Nanobody variants against an ANTAR domain-containing protein

Target, an ANTAR domain-containing protein from Pseudonocardia: MNAHERRRLAALRTDRETVLAAAARLRHEAVQAHYAGLARPEMAFGLASVLELLAMRIADQQPDVRAHVVRVAREMTGDGMDRPSVRRTRRR

Starting nanobody, numbered sequentially rather than by an antibody scheme: QLQLVESGGGLVQAGGSMRLSCAASGSLSNSLDGWHRQAPGKQRELVAAIYRGITVYDDSVKGRFTISRDNTKNTVYLQMNSLKVEDTAVYYCARGPVRGGGRTYWGQGTQVTVSS

None of these binders was made or tested; all structures and binding effects are predictions.

1. The starting nanobody is the first baseline. Its G34 and A94 form backbone hydrogen bonds to target Y35, A94 also packs against that tyrosine, and G100 grazes target R40. With G34L + A94D + G100S, does the binder become less sticky? Yes, far less, by prediction. No reliable pose emerges, and the baseline stands. Bulk or charge beside target Y35 may be responsible, though no replacement is isolated.

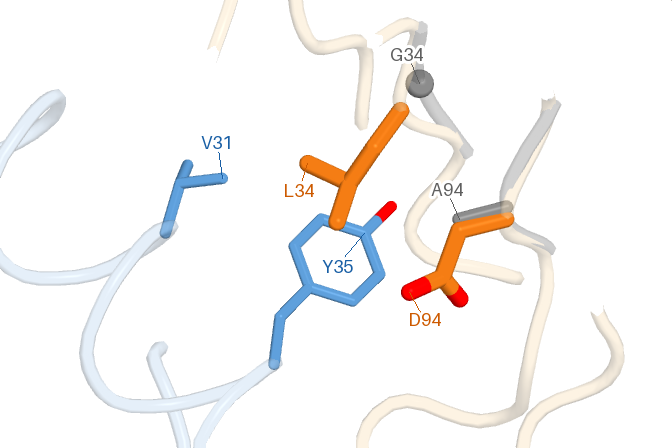
G34L + A94D laid onto the earlier pose, with old side chains gray, new ones orange, and target V31 and Y35 blue. Here and below, any dashes link polar atoms that lie close in one sampled model; the text counts only contacts that most of the models share.

2. Binder Y57, in CDR2, only brushes target H28. If the baseline acquires Y57L, which way does binding move? Upward, the prediction says, and Y57L is carried forward. The leucine touches target H28 just as lightly, so the contacts do not explain the gain.

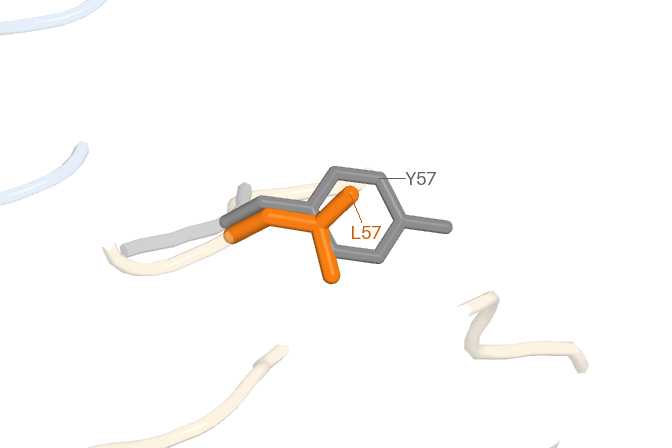
Y57L, with no target residue near enough to draw.

3. Binder L32, in CDR1, packs against target V31, H34, Y35 and P41, with a backbone hydrogen bond to Y35. Is binding gained or reduced with L32F? Predicted binding is greatly reduced, so leucine stays. Phenylalanine keeps the bond and reaches target F45, but stops packing against V31 and Y35. Binder A94 loses its bond to target Y35, and binder R99 its salt bridge to target E42. The rigid ring probably unsettles the surrounding fit.

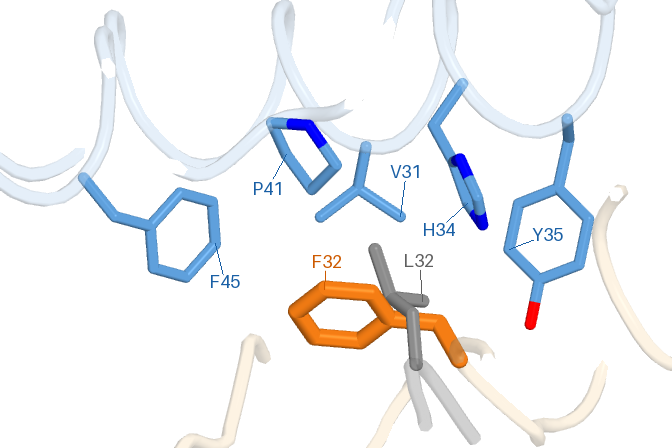
L32F among target V31, H34, Y35, P41 and F45.

4. Binder I54 rests on target R27 and F45, binder V98 on target P41 and E42, and binder T104 on target Y35. What is I54S + V98L + T104V likely to do to binding? It is expected to diminish it, and is set aside. S54 and V104 keep their partners, but L98 merely skims target R40. The binder also loses its hydrogen bond to target H28, packing on Q32 and salt bridge to E42, suggesting a generally looser fit.

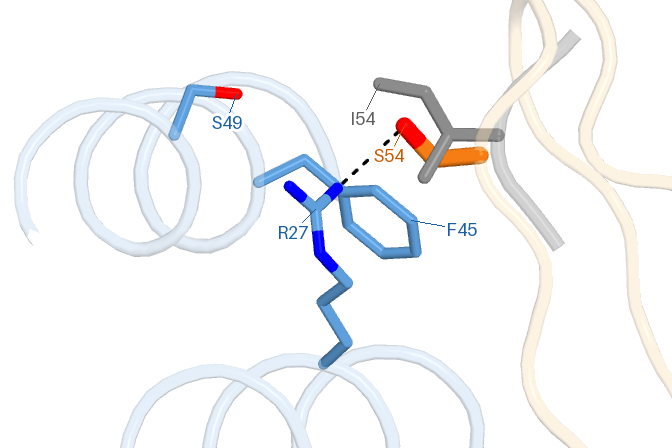
I54S with target R27, F45 and S49.

5. Binder L32 and T104 both lie against target Y35, which binder D33 grazes. At a best estimate, does L32Q + D33I + T104V strengthen, weaken or preserve binding? It weakens predicted binding severely, and the baseline holds. No dependable pose is found. A polar glutamine may suit the largely nonpolar patch around target V31 and P41 poorly, but the other replacements could contribute.

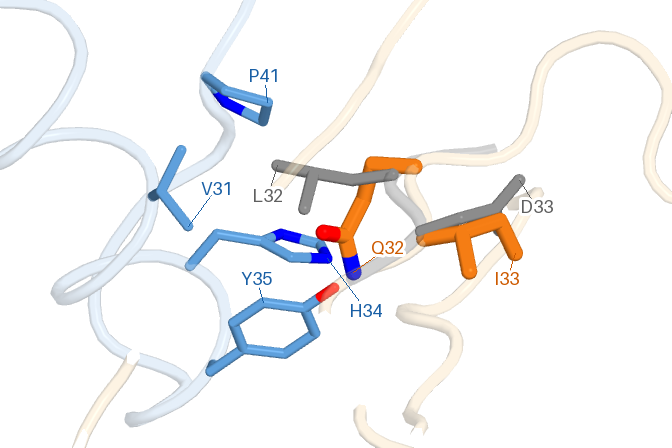
L32Q + D33I laid onto the earlier pose, with target V31, H34, Y35 and P41.

6. Binder V56, in CDR2, nestles among target R27, H28, V31 and F45. Is V56I likely to make the binder stickier? No, it is predicted to be less sticky, so valine stays. Isoleucine meets the same residues, while binder L46 gains target Y35 and binder L32 loses target P41. An extra carbon in a snug site may shift the whole binder.

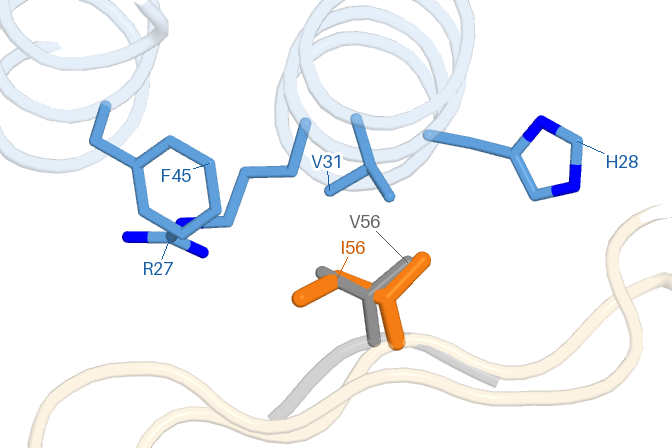
V56I among target R27, H28, V31 and F45.

7. Binder D33, in CDR1, makes only glancing contact with target Y35. With D33P, does the binder become less sticky? No, it is modelled as stickier, and D33P joins the baseline. Proline itself hardly touches the target, but CDR3 contacts change: P97 packs against target H34 and forms a backbone hydrogen bond to it, while binder T104 bonds to the backbone of target Y35. Binder A94's bond to Y35, V98's packing on target P41 and R99's salt bridge disappear. Proline may stiffen CDR1 in a shape that helps CDR3 settle.

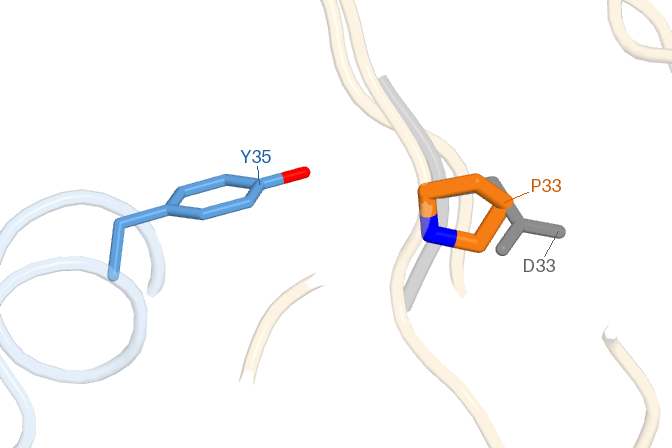
D33P beside target Y35.

8. Binder R103, in CDR3, has no lasting contact with the target. Supposing the baseline takes on R103K, where does binding go? Probably nowhere; the prediction stays about flat, and arginine remains. Lysine finds no steady partner either and preserves the positive charge, which likely explains the indifference.

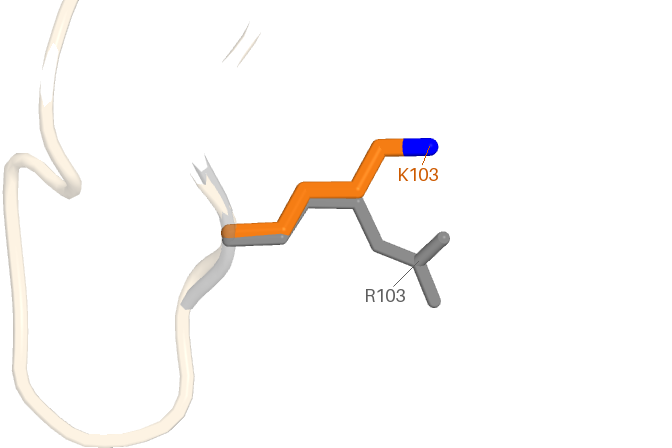
R103K, with no target residue within drawing range.

9. Binder V98 now forms a backbone hydrogen bond to target R40, which binder G100 brushes, and binder T104 packs against and bonds to target Y35. Is binding gained or reduced with V98F + G100R + T104V? Neither; computed binding is about the same, and the baseline stands. F98 keeps its bond, R100 lies against target L38 and A39, and binder G101 and A94 gain backbone bonds to target G37 and Y35, respectively. However, V104 lacks threonine's bonding hydroxyl, and binder L32 stops packing against target Y35. Gains and losses may cancel.

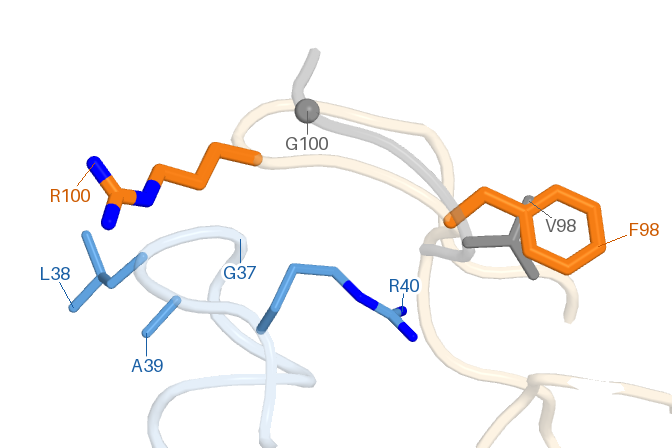
V98F + G100R with target G37, L38, A39 and R40.

10. Binder G100 lies at the fringe of the interface, skimming target R40. What is G100S alone likely to do to binding? Next to nothing, by prediction, so glycine stays. Serine makes no steady target contact. This points to G34L, A94D or both as the likely trouble in step 1.

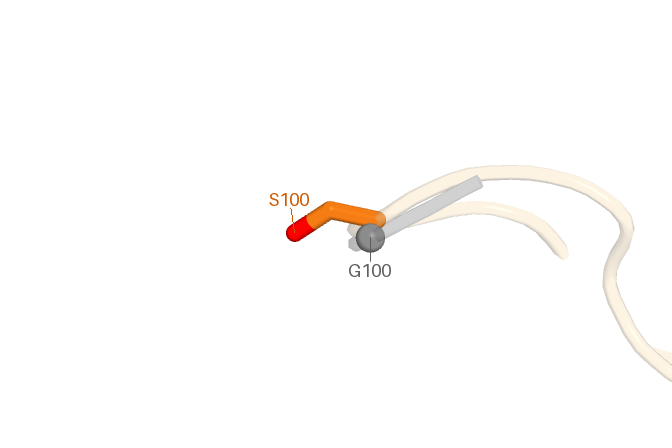
G100S, with no target residue close enough to show.

11. Binder G96, in CDR3, lightly touches target H34 and Y35. Does G96E strengthen, weaken or preserve binding? It weakens it greatly, by this computed estimate, and is dropped. Glutamate packs against both residues, but binder P97 loses its packing on H34 and binder T104 its bond to Y35. A long, charged side chain probably pushes the loop out of place.

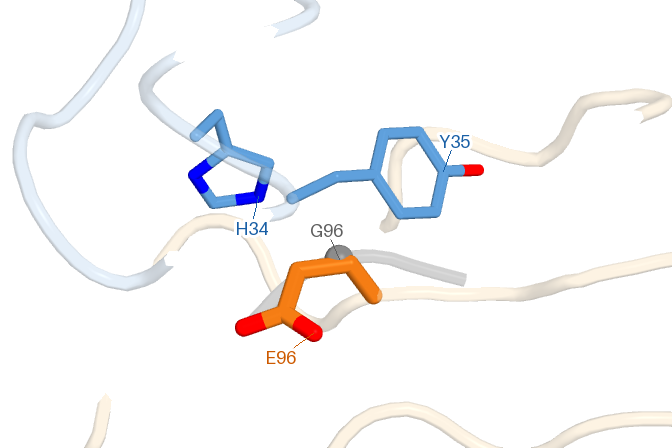
G96E beside target H34 and Y35.

12. Binder I54 leans on target R27 and F45, while binder P97 and T104 pack against and hydrogen-bond to target H34 and Y35, respectively. Is I54S + P97S + T104V likely to make the binder stickier? No, less sticky is the prediction, and the baseline holds. S54 keeps its neighbors, S97 scarcely reaches H34, and V104 loses the hydrogen bond, although binder A94 and V98 regain earlier contacts. The serines may supply too little nonpolar surface, but neither is tried alone.

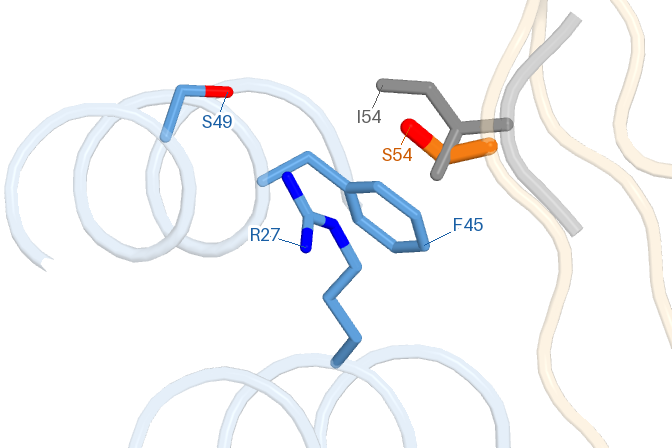
I54S near target R27, F45 and S49.

13. Binder L32 sits against target V31, H34, Y35 and P41, while binder R99 and G100 graze target R40. With L32M + R99S + G100R, does the binder become less sticky? No, it is predicted to become stickier, and all three replacements enter the baseline. Methionine retains leucine's contacts and adds target F45; S99 and R100 still only graze R40. A flexible chain may reach F45 without the disruption phenylalanine brings, though this step cannot assign the credit.

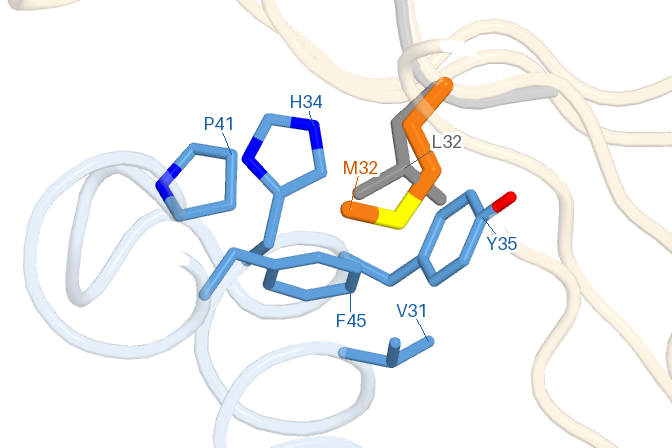
L32M, with the old binder laid onto the new pose, among target V31, H34, Y35, P41 and F45.

14. Binder A49, in CDR2, tucks against target V31 and Y35. If the baseline acquires A49W, which direction does binding take? Steeply downward, by prediction, so alanine stays. The variant has no convincing pose, probably because tryptophan is too large for the space.

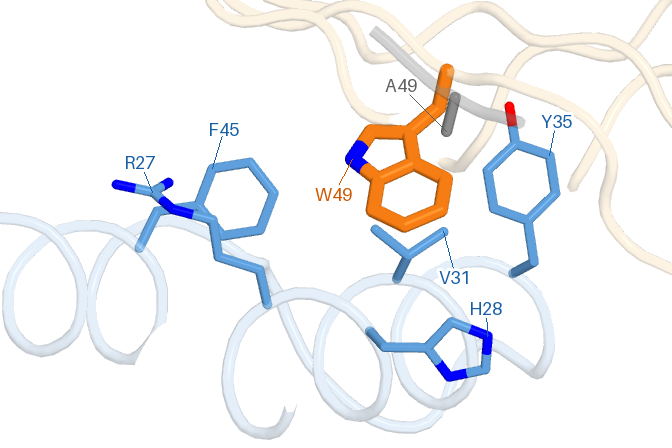
A49W with target R27, H28, V31, Y35 and F45.

15. Binder G96 still just brushes target H34 and Y35. Is binding gained or reduced with G96T? Modelled binding is reduced, and glycine is kept. Threonine packs against both, and binder A94 and V98 regain contacts. Yet binder M32 loses target F45, P97 its packing on target H34, and P33 a backbone bond to target Y35. Since an uncharged side chain also hurts, glycine's smallness or backbone freedom probably matters.

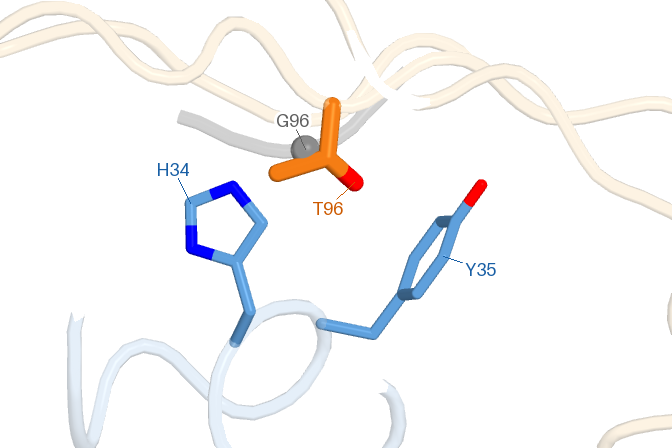
G96T beside target H34 and Y35.

16. Binder V56 remains enclosed by target R27, H28, V31 and F45. What is V56E likely to do to binding? It is expected to diminish it sharply, and is not kept. Glutamate hydrogen-bonds to target H28 but gives up F45, while binder L46 loses its packing on H28 and binder D58 its bond there. The new bond probably cannot repay burying a charge where valine fits.

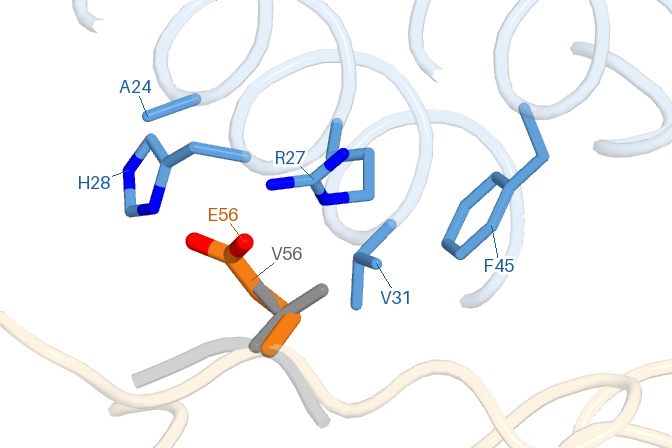
V56E among target A24, R27, H28, V31 and F45.

17. Binder M32 spans target V31, H34, Y35, P41 and F45; binder G34 bonds through its backbone to target Y35, which binder R95 skims. Does M32V + G34L + R95Y strengthen, weaken or preserve binding? It weakens predicted binding drastically, and the baseline stands. No trustworthy pose appears. G34L, shared with step 1, may crowd target Y35, though valine's shorter reach or the new tyrosine could also matter.

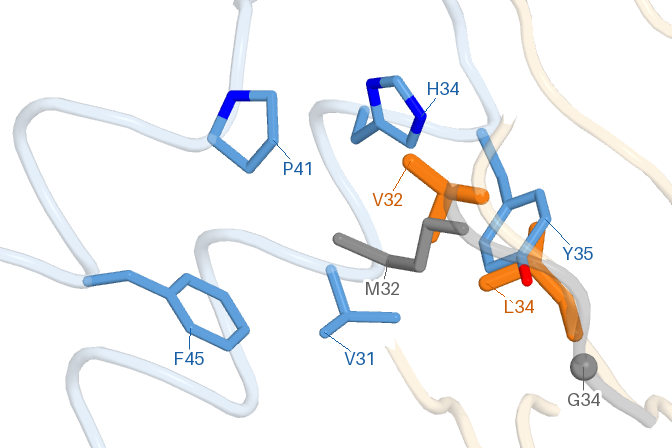
M32V + G34L laid onto the earlier pose, with target V31, H34, Y35, P41 and F45.

18. Binder A49 offers just a methyl group to target V31 and Y35. Is A49V likely to make the binder stickier? No, predicted binding is essentially unchanged, and alanine stays. Valine keeps both partners. Binder A94 gains a backbone bond to target Y35 and binder W106 packs against it, while binder P33 and G34 lose their bonds to it and L46 leaves target Q32. The site apparently absorbs modest bulk by trading contacts.

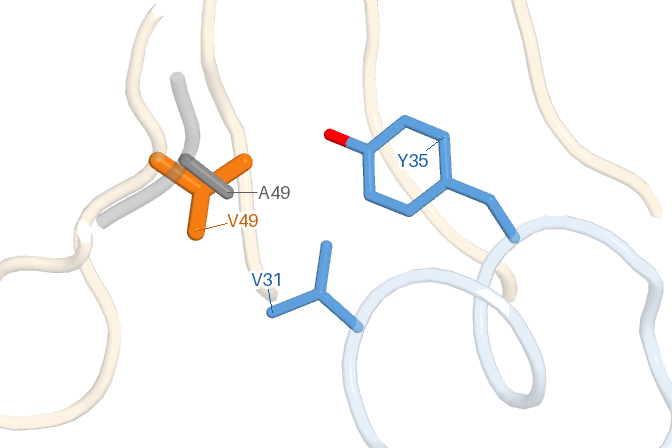
A49V beside target V31 and Y35.

The best design comes from step 13 and carries L32M + D33P + Y57L + R99S + G100R. It is predicted to bind far better than the start, with moderate confidence in its modelled interface.

Final nanobody: QLQLVESGGGLVQAGGSMRLSCAASGSLSNSMPGWHRQAPGKQRELVAAIYRGITVLDDSVKGRFTISRDNTKNTVYLQMNSLKVEDTAVYYCARGPVSRGGRTYWGQGTQVTVSS

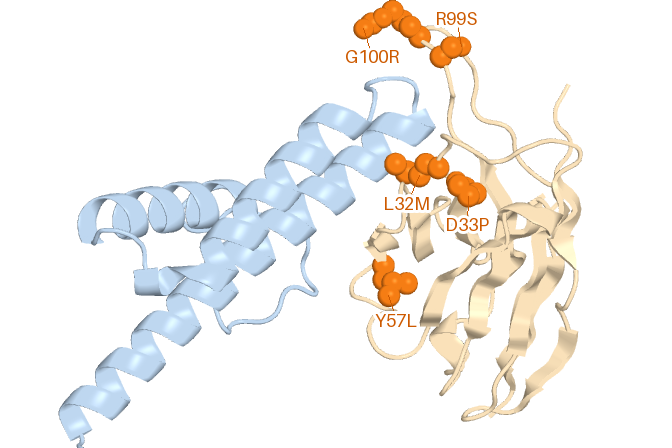
The whole final complex, with the target pale blue, the binder pale orange and side chains that differ from the start as orange spheres.

What does this target want from a binder? The predictions favor a close fit around target Y35, with backbone hydrogen bonds from binder positions 32 to 34 and packing from binder M32, H36, A49, A94 and T104. Beside it, they favor nonpolar cover for target V31, P41 and F45, supplied chiefly by binder M32, L46, Y51, I54 and V56, while binder D58 bonds to target H28 and binder P97 rests on target H34.

On the binder, the preferred choices are a flexible nonpolar chain at 32 (methionine or leucine), proline at 33, valine at 56, glycine at 96 and a small side chain at 49. Leucine at 57 is favored for reasons the contacts do not reveal, and positions 100 and 103 tolerate the changes tried. The predictions disfavor phenylalanine at 32, tryptophan at 49, extra bulk or negative charge at 56, and either side chain tried at 96. G34L, A94D and I54S also look risky, though they appear only alongside other replacements.